Engineer: The target, a bacterial MIP18 family-like domain-containing protein, is: MKEDYSSLEDRIVSVLKRIYDPEIPVDIYELGLIYDIQVFHEKEVKIVMTLTTSNCPVADSLPIKVKEKVQSIEGIKKVDVILTFDPPWSREFMSEEARLELGML

The starting minibinder is: MSALERRLEEDRRAFRAVERVIYERALEEYERAGLPLEERVRRFRRRLERLAARFSPEMARYIPEYEAEFRRELARRAR

Folding the sequences together gives this model.
Amino acid sequence: MKEDYSSLEDRIVSVLKRIYDPEIPVDIYELGLIYDIQVFHEKEVKIVMTLTTSNCPVADSLPIKVKEKVQSIEGIKKVDVILTFDPPWSREFMSEEARLELGML
Amino acid sequence: MSALERRLEEDRRAFRAVERVIYERALEEYERAGLPLEERVRRFRRRLERLAARFSPEMARYIPEYEAEFRRELARRAR
Repeated sequence: MKEDYSSLEDRIVSVLKRIYDPEIPVDIYELGLIYDIQVFHEKEVKIVMTLTTSNCPVADSLPIKVKEKVQSIEGIKKVDVILTFDPPWSREFMSEEARLELGML
Repeated sequence: MSALERRLEEDRRAFRAVERVIYERALEEYERAGLPLEERVRRFRRRLERLAARFSPEMARYIPEYEAEFRRELARRAR
């Protein structure tokens, strides 16, 4: 049976949309904190993410929460979360919907 | 330049910045996985389509150019 990783990626995105930044009332996916999601053959997942600032006090806890929430998805064996500040986040990384919701047109 | 054109250019620069993360990772990951060239290009394009959907529909217009860059780099490395 061939596996279809597109539906697993959709479930990962759904989970990420339930995780919120502590300061901006937008989920971390729409906020643009997720740079990349890769699903591998063995149901291993890598997530490349950033934070709104490099000196954010939740720098240790938010990546851990992401890992825990994504790993709770049935069928996923392992989740690696890679924190990067290259490129540094900027508000232009927010989705169009998030920018409209926050009044940033 | 109009306000709309400036906004679209800012969005394009942001989209490109994140696309570079995907580009570098895809080059390494697909090589390590030993995927055939057309499979690598197909997977790369799909990751860009998801990224563009998060930004705005207008960003999809850049995907053919970025895909072509990726294909050219794959060809260069195969030599």

Where do they meet?

Analyst: The binder's first two helices cover a site that includes the target's aromatic Tyr29, Tyr35 and Phe93, a strand carrying Asp36 and Gln38, and the acidic Glu9, Asp10, Glu92 and Glu96. Every structure and binding outcome here is computed, not measured.

Engineer: What do Phe55 to Ile, Pro57 to Arg and Ala75 to Glu do to the binder?

Analyst: Together they are predicted to improve binding, and this mutant becomes the running best. Phe55, in helix 2, rests against the target's Phe93, which Ile only grazes. Neither new residue in helix 3 makes steady contact. Binder Arg7 gains a salt bridge to target Glu96, while binder Arg25 loses one to target Asp36. No single mutation can take the credit.

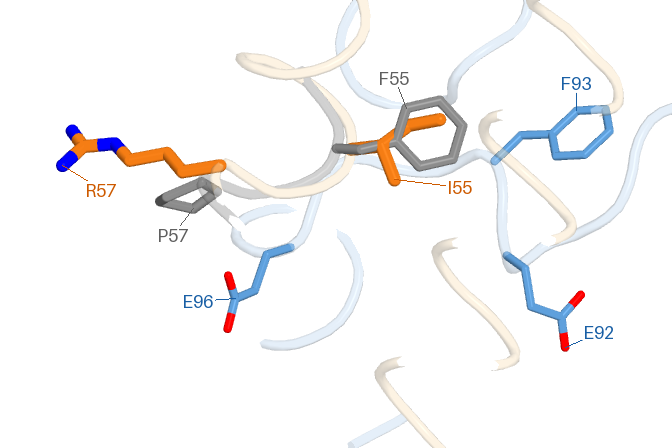
Phe55 to Ile and Pro57 to Arg near target Glu92, Phe93 and Glu96, with old side chains gray, new ones orange and target residues blue. Throughout, dashed lines are the polar contacts of just the one model drawn; the text counts only contacts that most of the models share.

Engineer: What about Glu24 to Arg?

Analyst: Predicted binding is essentially unchanged, so the running best stays. Neither side chain at this helix 1 position steadily touches the target, which may be why the charge reversal is tolerated.

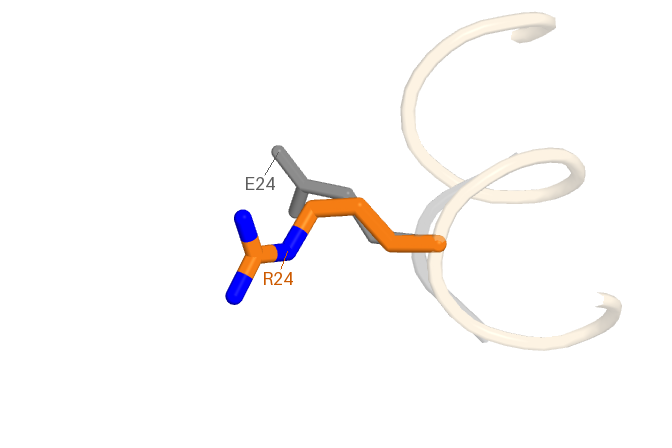
Glu24 to Arg, with no target residue close enough to draw.

Engineer: And Arg43 to Gly?

Analyst: This mutant is a better predicted binder and becomes the running best. Arg43, in helix 2, hydrogen-bonds to the backbone of target Val39, whereas Gly makes no lasting contact. Losing that bond doesn't explain the gain.

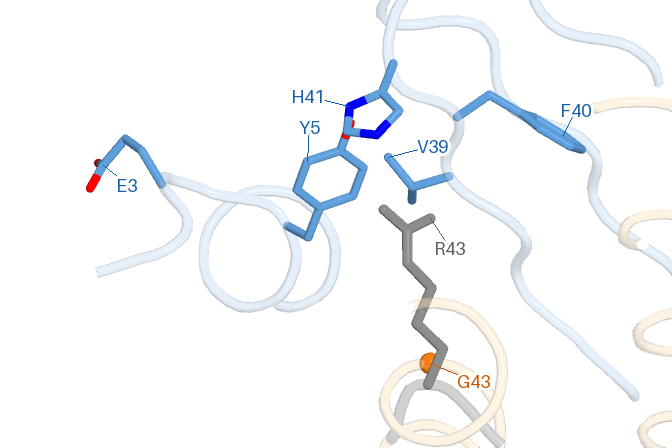
Arg43 to Gly near target Val39, Phe40 and His41.

Engineer: How do Glu29 to Gly, Arg42 to Tyr and Arg54 to Gln fare together?

Analyst: The predicted effect is strongly negative. Gly29, in helix 1, gives up a hydrogen bond to target Gln38 and most packing against target Phe40. Tyr42 loses a faint contact with target Lys2. Gln54, in helix 2, hydrogen-bonds to the target's backbone at Tyr29 instead of Phe93. This mutant alone can't apportion the blame.

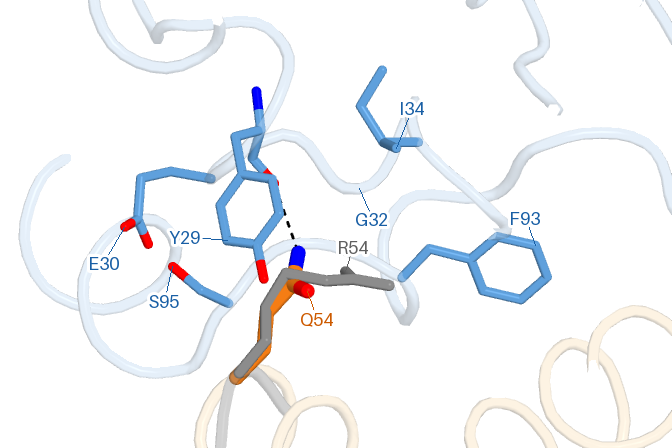
Arg54 to Gln among target Tyr29, Phe93 and Ser95.

Engineer: What about Val18 to Arg, Arg40 to Gln and Ile55 to Phe?

Analyst: Predicted binding holds about level, and none is kept. Arg18, in helix 1, preserves valine's packing on target Tyr35 and Phe93, plausibly through its long hydrocarbon stem, and adds a hydrogen bond to the backbone of target Ile34. Binder position 40 stays out of contact, and 55 remains marginal.

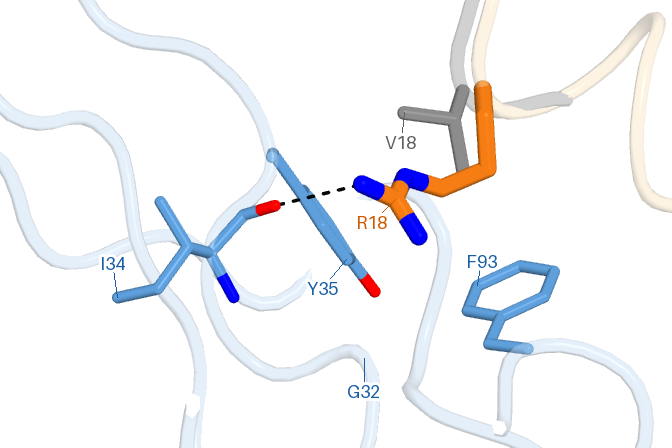
Val18 to Arg beside target Ile34, Tyr35 and Phe93.

Engineer: And Ala14 to Asp, Arg32 to Glu and Arg42 to Pro?

Analyst: They are predicted to destabilize the complex severely, and no reliable binding arrangement emerges. In the running best, Ala14 sits against target Glu92 and Phe93, Arg32 lies near target Lys46, and Arg42 brushes target Lys2. Asp might be repelled by Glu92, and proline might distort helix 2, but both are guesses.

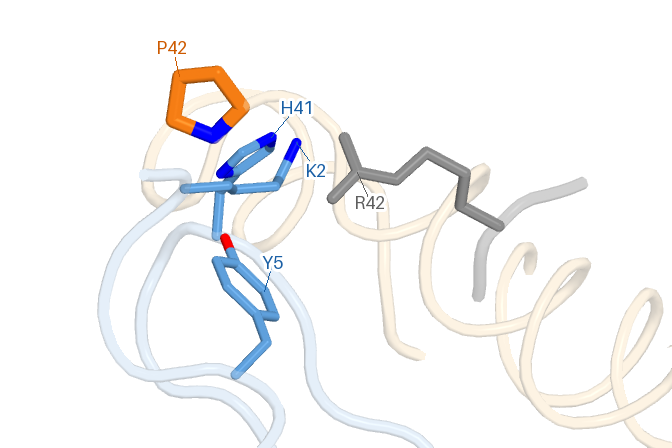
Arg42 to Pro, laid onto the earlier design's pose, near target Lys2, Tyr5 and His41.

Engineer: What does Ala14 to Glu do alone?

Analyst: That mutant is predicted to bind far more weakly. Glu still touches target Phe93 but loses alanine's contact with target Glu92, and the binder's Ala17 and Val18 come off Phe93. A larger, acidic side chain probably fits badly in this close, acid-flanked spot on helix 1.

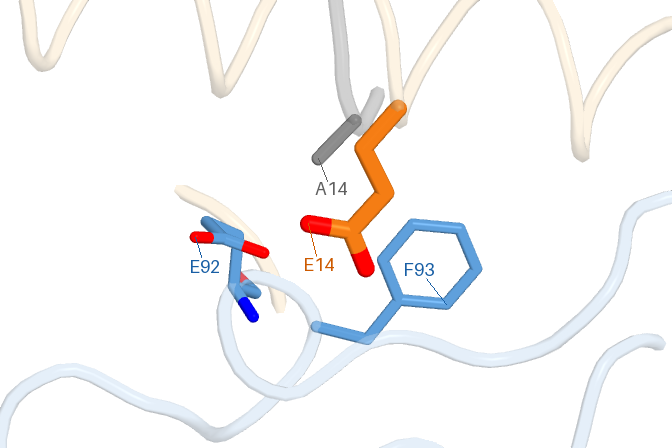
Ala14 to Glu beside target Glu92 and Phe93.

Engineer: How about Arg46 to Tyr?

Analyst: It is predicted to impair binding. Both side chains reach from helix 2 to the target's Ser6 and Glu9, but only Arg forms a salt bridge with Glu9. Packing apparently can't replace the charge.

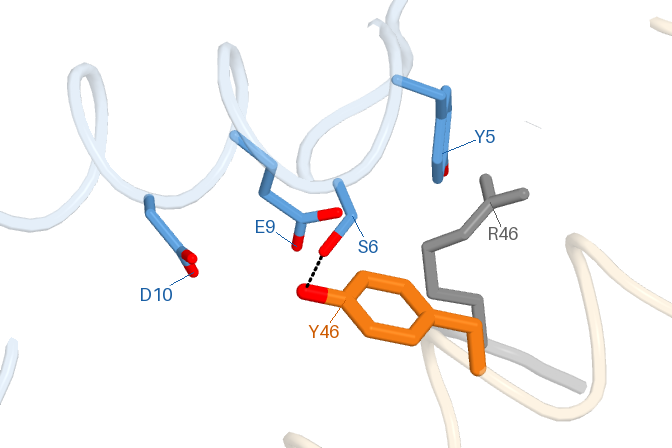
Arg46 to Tyr near target Ser6, Glu9 and Asp10.

Engineer: And Val21 to Arg?

Analyst: It makes a much poorer predicted binder. Val21, in helix 1, lies against target Tyr35. Arg abandons that ring for a salt bridge with target Asp86, and binder Arg25 regains its bridge to target Asp36. The nonpolar fit seems worth more than both ion pairs.

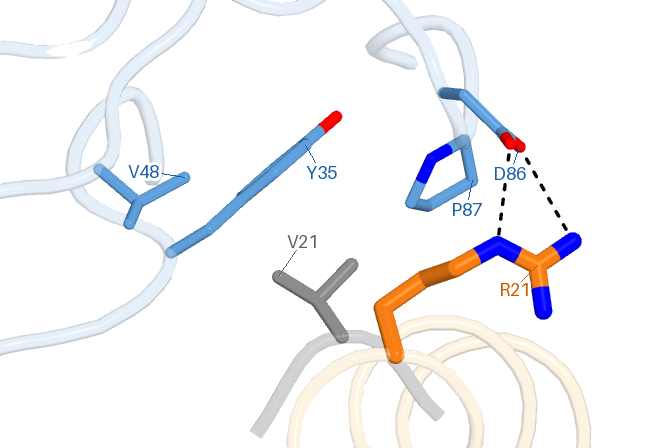
Val21 to Arg near target Tyr35 and Asp86.

Engineer: What happens with Ile55 to Phe by itself?

Analyst: The predicted effect is neutral, so Ile stays. Phe restores packing on target Phe93, while binder Ala17 shifts from that ring to target Pro87. Either hydrophobic residue seems acceptable at 55.

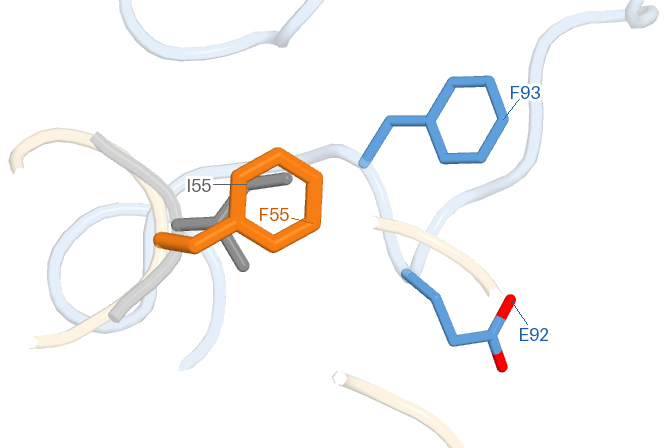
Ile55 to Phe beside target Glu92 and Phe93.

Engineer: What about Arg54 to Val?

Analyst: The mutant is predicted to bind more weakly. Val keeps the packing on target Tyr29 and Ser95, but its side chain cannot donate arginine's hydrogen bond to the backbone of target Phe93, which may account for the loss.

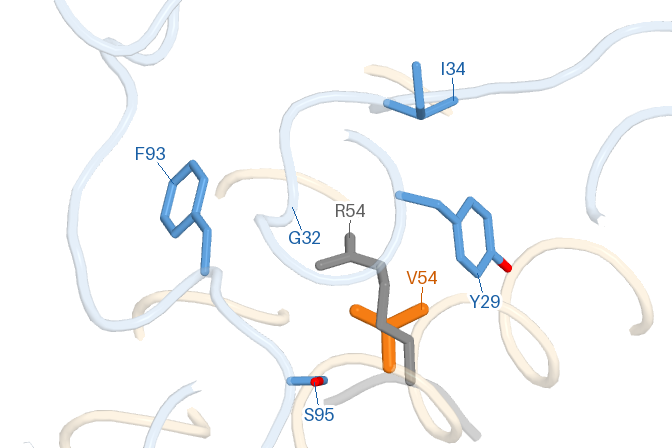
Arg54 to Val among target Tyr29, Phe93 and Ser95.

Engineer: And Glu29 to Asp, Arg42 to Tyr and Arg54 to Glu?

Analyst: These are predicted to impair binding greatly. Asp29 still hydrogen-bonds to target Gln38 and adds a salt bridge to target Lys46, while Tyr42 makes no steady contact. Glu54 loses the bond to target Phe93 and brings negative charge near target Glu30. That repulsion is a plausible cause, though it isn't isolated.

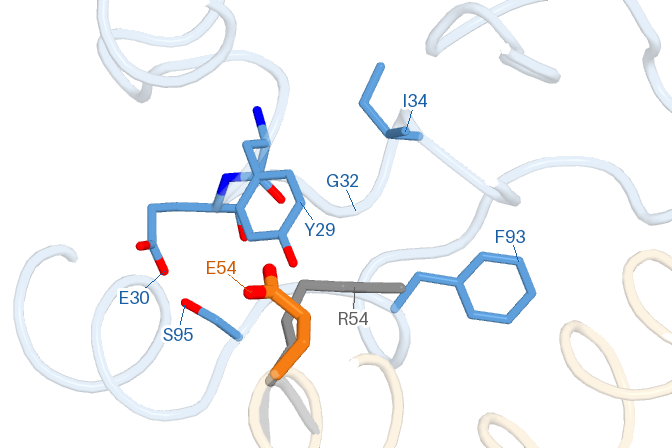
Arg54 to Glu near target Tyr29, Glu30 and Phe93.

Engineer: How do Ala14 to Gly, Leu35 to Ile and Arg50 to Ser turn out?

Analyst: Their predicted effect is negative. Gly14 hardly reaches target Glu92 and Phe93, and Ile35, in a loop, loses leucine's contact with target His41. Ser50, in helix 2, forfeits salt bridges to target Glu9 and Asp10 and packing on target Val13. Binder Arg46 also loses its bridge to Glu9. Any of these could contribute.

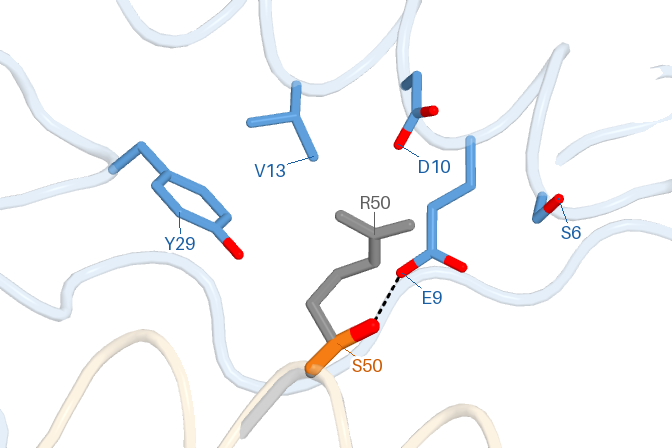
Arg50 to Ser near target Glu9, Asp10, Val13 and Tyr29.

Engineer: What does Arg54 to Gln do alone?

Analyst: It is predicted to destabilize the complex sharply. Here Gln keeps the hydrogen bond to target Phe93 but loses the packing on target Tyr29 and Ser95. Only Arg provides both among the residues tried, suggesting that its reach and hydrogen-bonding tip work together, perhaps helped by its charge.

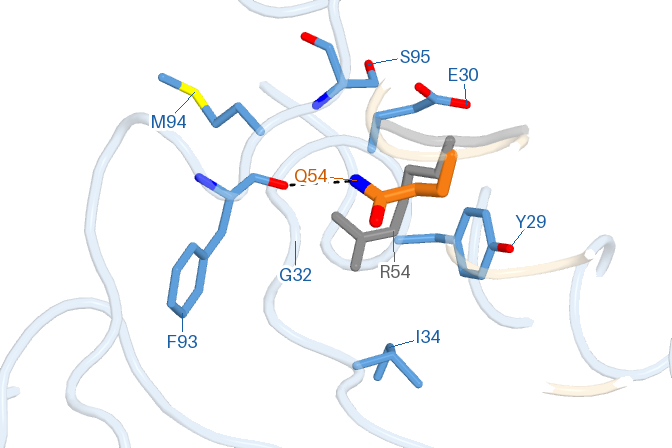
Arg54 to Gln near target Tyr29, Phe93 and Ser95.

Engineer: And Arg25 to Leu?

Analyst: The predicted effect is heavily negative. From helix 1, Arg25 packs against target Gln38 and Val48 and hydrogen-bonds to Gln38. Leu touches target Asp36 and Val48 but loses Gln38. That polar contact appears to outweigh any repulsion between Arg25 and target Lys46.

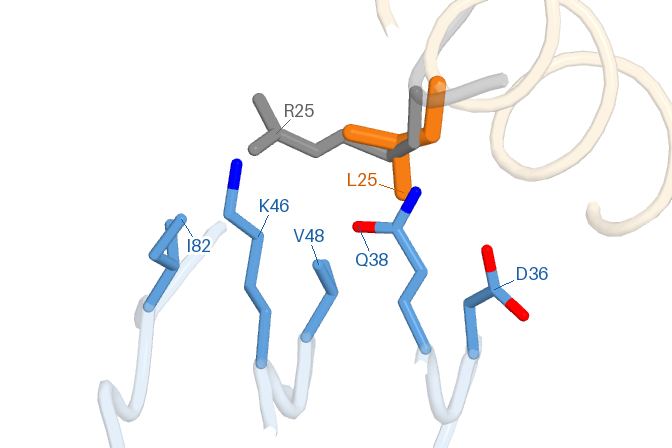
Arg25 to Leu near target Asp36, Gln38, Lys46 and Val48.

Engineer: What about Arg40 to Ala?

Analyst: This mutant is predicted to bind more tightly and becomes the running best. Neither residue steadily touches the target, so contacts offer no explanation. Alanine's preference for helices might help helix 2.

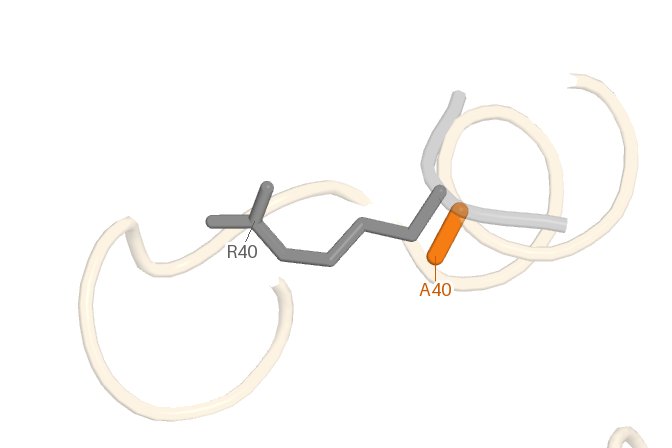
Arg40 to Ala, with no target residue close enough to draw.

Engineer: And Arg7 to Lys, Glu10 to Lys and Glu29 to Lys?

Analyst: These helix 1 mutations give a poorer predicted binder. Lys7 trades packing on target Leu105 for a salt bridge to target Glu96, but lies near the like-charged target Arg99. Lys10 replaces an unfavorable charge pairing with packing on target Glu92. Lys29 stays on target Phe40 and hydrogen-bonds to the backbone of target Val39. These mixed changes don't clearly explain the loss.

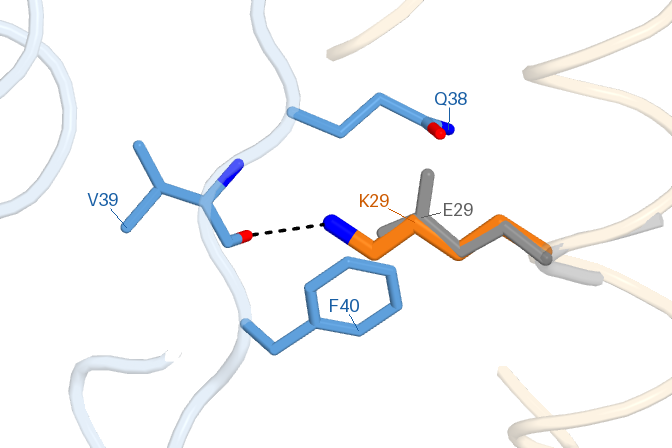
Glu29 to Lys near target Gln38, Val39 and Phe40.

Engineer: Which design is best overall?

Analyst: The one carrying Arg40 to Ala, Arg43 to Gly, Phe55 to Ile, Pro57 to Arg and Ala75 to Glu. It is a far better predicted binder than the start, with a confidently modelled interface.

Its sequence is: MSALERRLEEDRRAFRAVERVIYERALEEYERAGLPLEEAVRGFRRRLERLAARISREMARYIPEYEAEFRRELERRAR

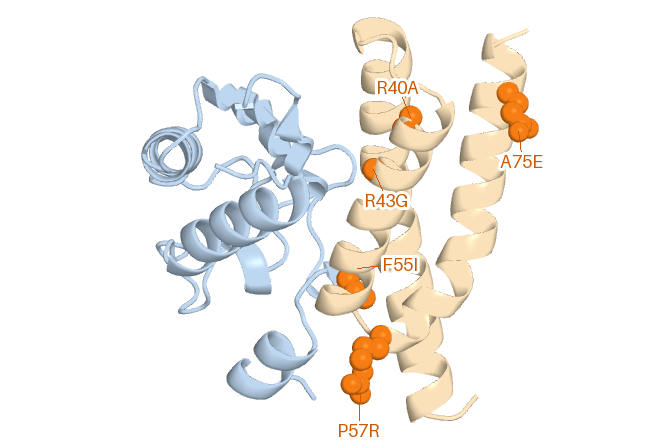
The whole final complex, with the target pale blue, the binder pale orange and side chains that differ from the start as orange spheres.

Engineer: So what does this target want from a binder?

Analyst: The predictions favor compact nonpolar residues on helix 1: Ala14 against target Phe93, and Val21 against target Tyr35. Around them they favor arginines that both pack and make polar contacts: Arg25 to target Gln38, Arg46 to target Glu9, and Arg54 to target Tyr29, Ser95 and the Phe93 backbone. Arg50, bridging target Glu9 and Asp10, probably belongs with them, though it is never changed alone.

Binder positions 24 and 55 look tolerant, and small residues are favored over Arg at 40 and 43 for unclear reasons. The predictions argue against an acid at 14, Arg at 21, and swapping the interface arginines at 25, 46 and 54 for uncharged residues.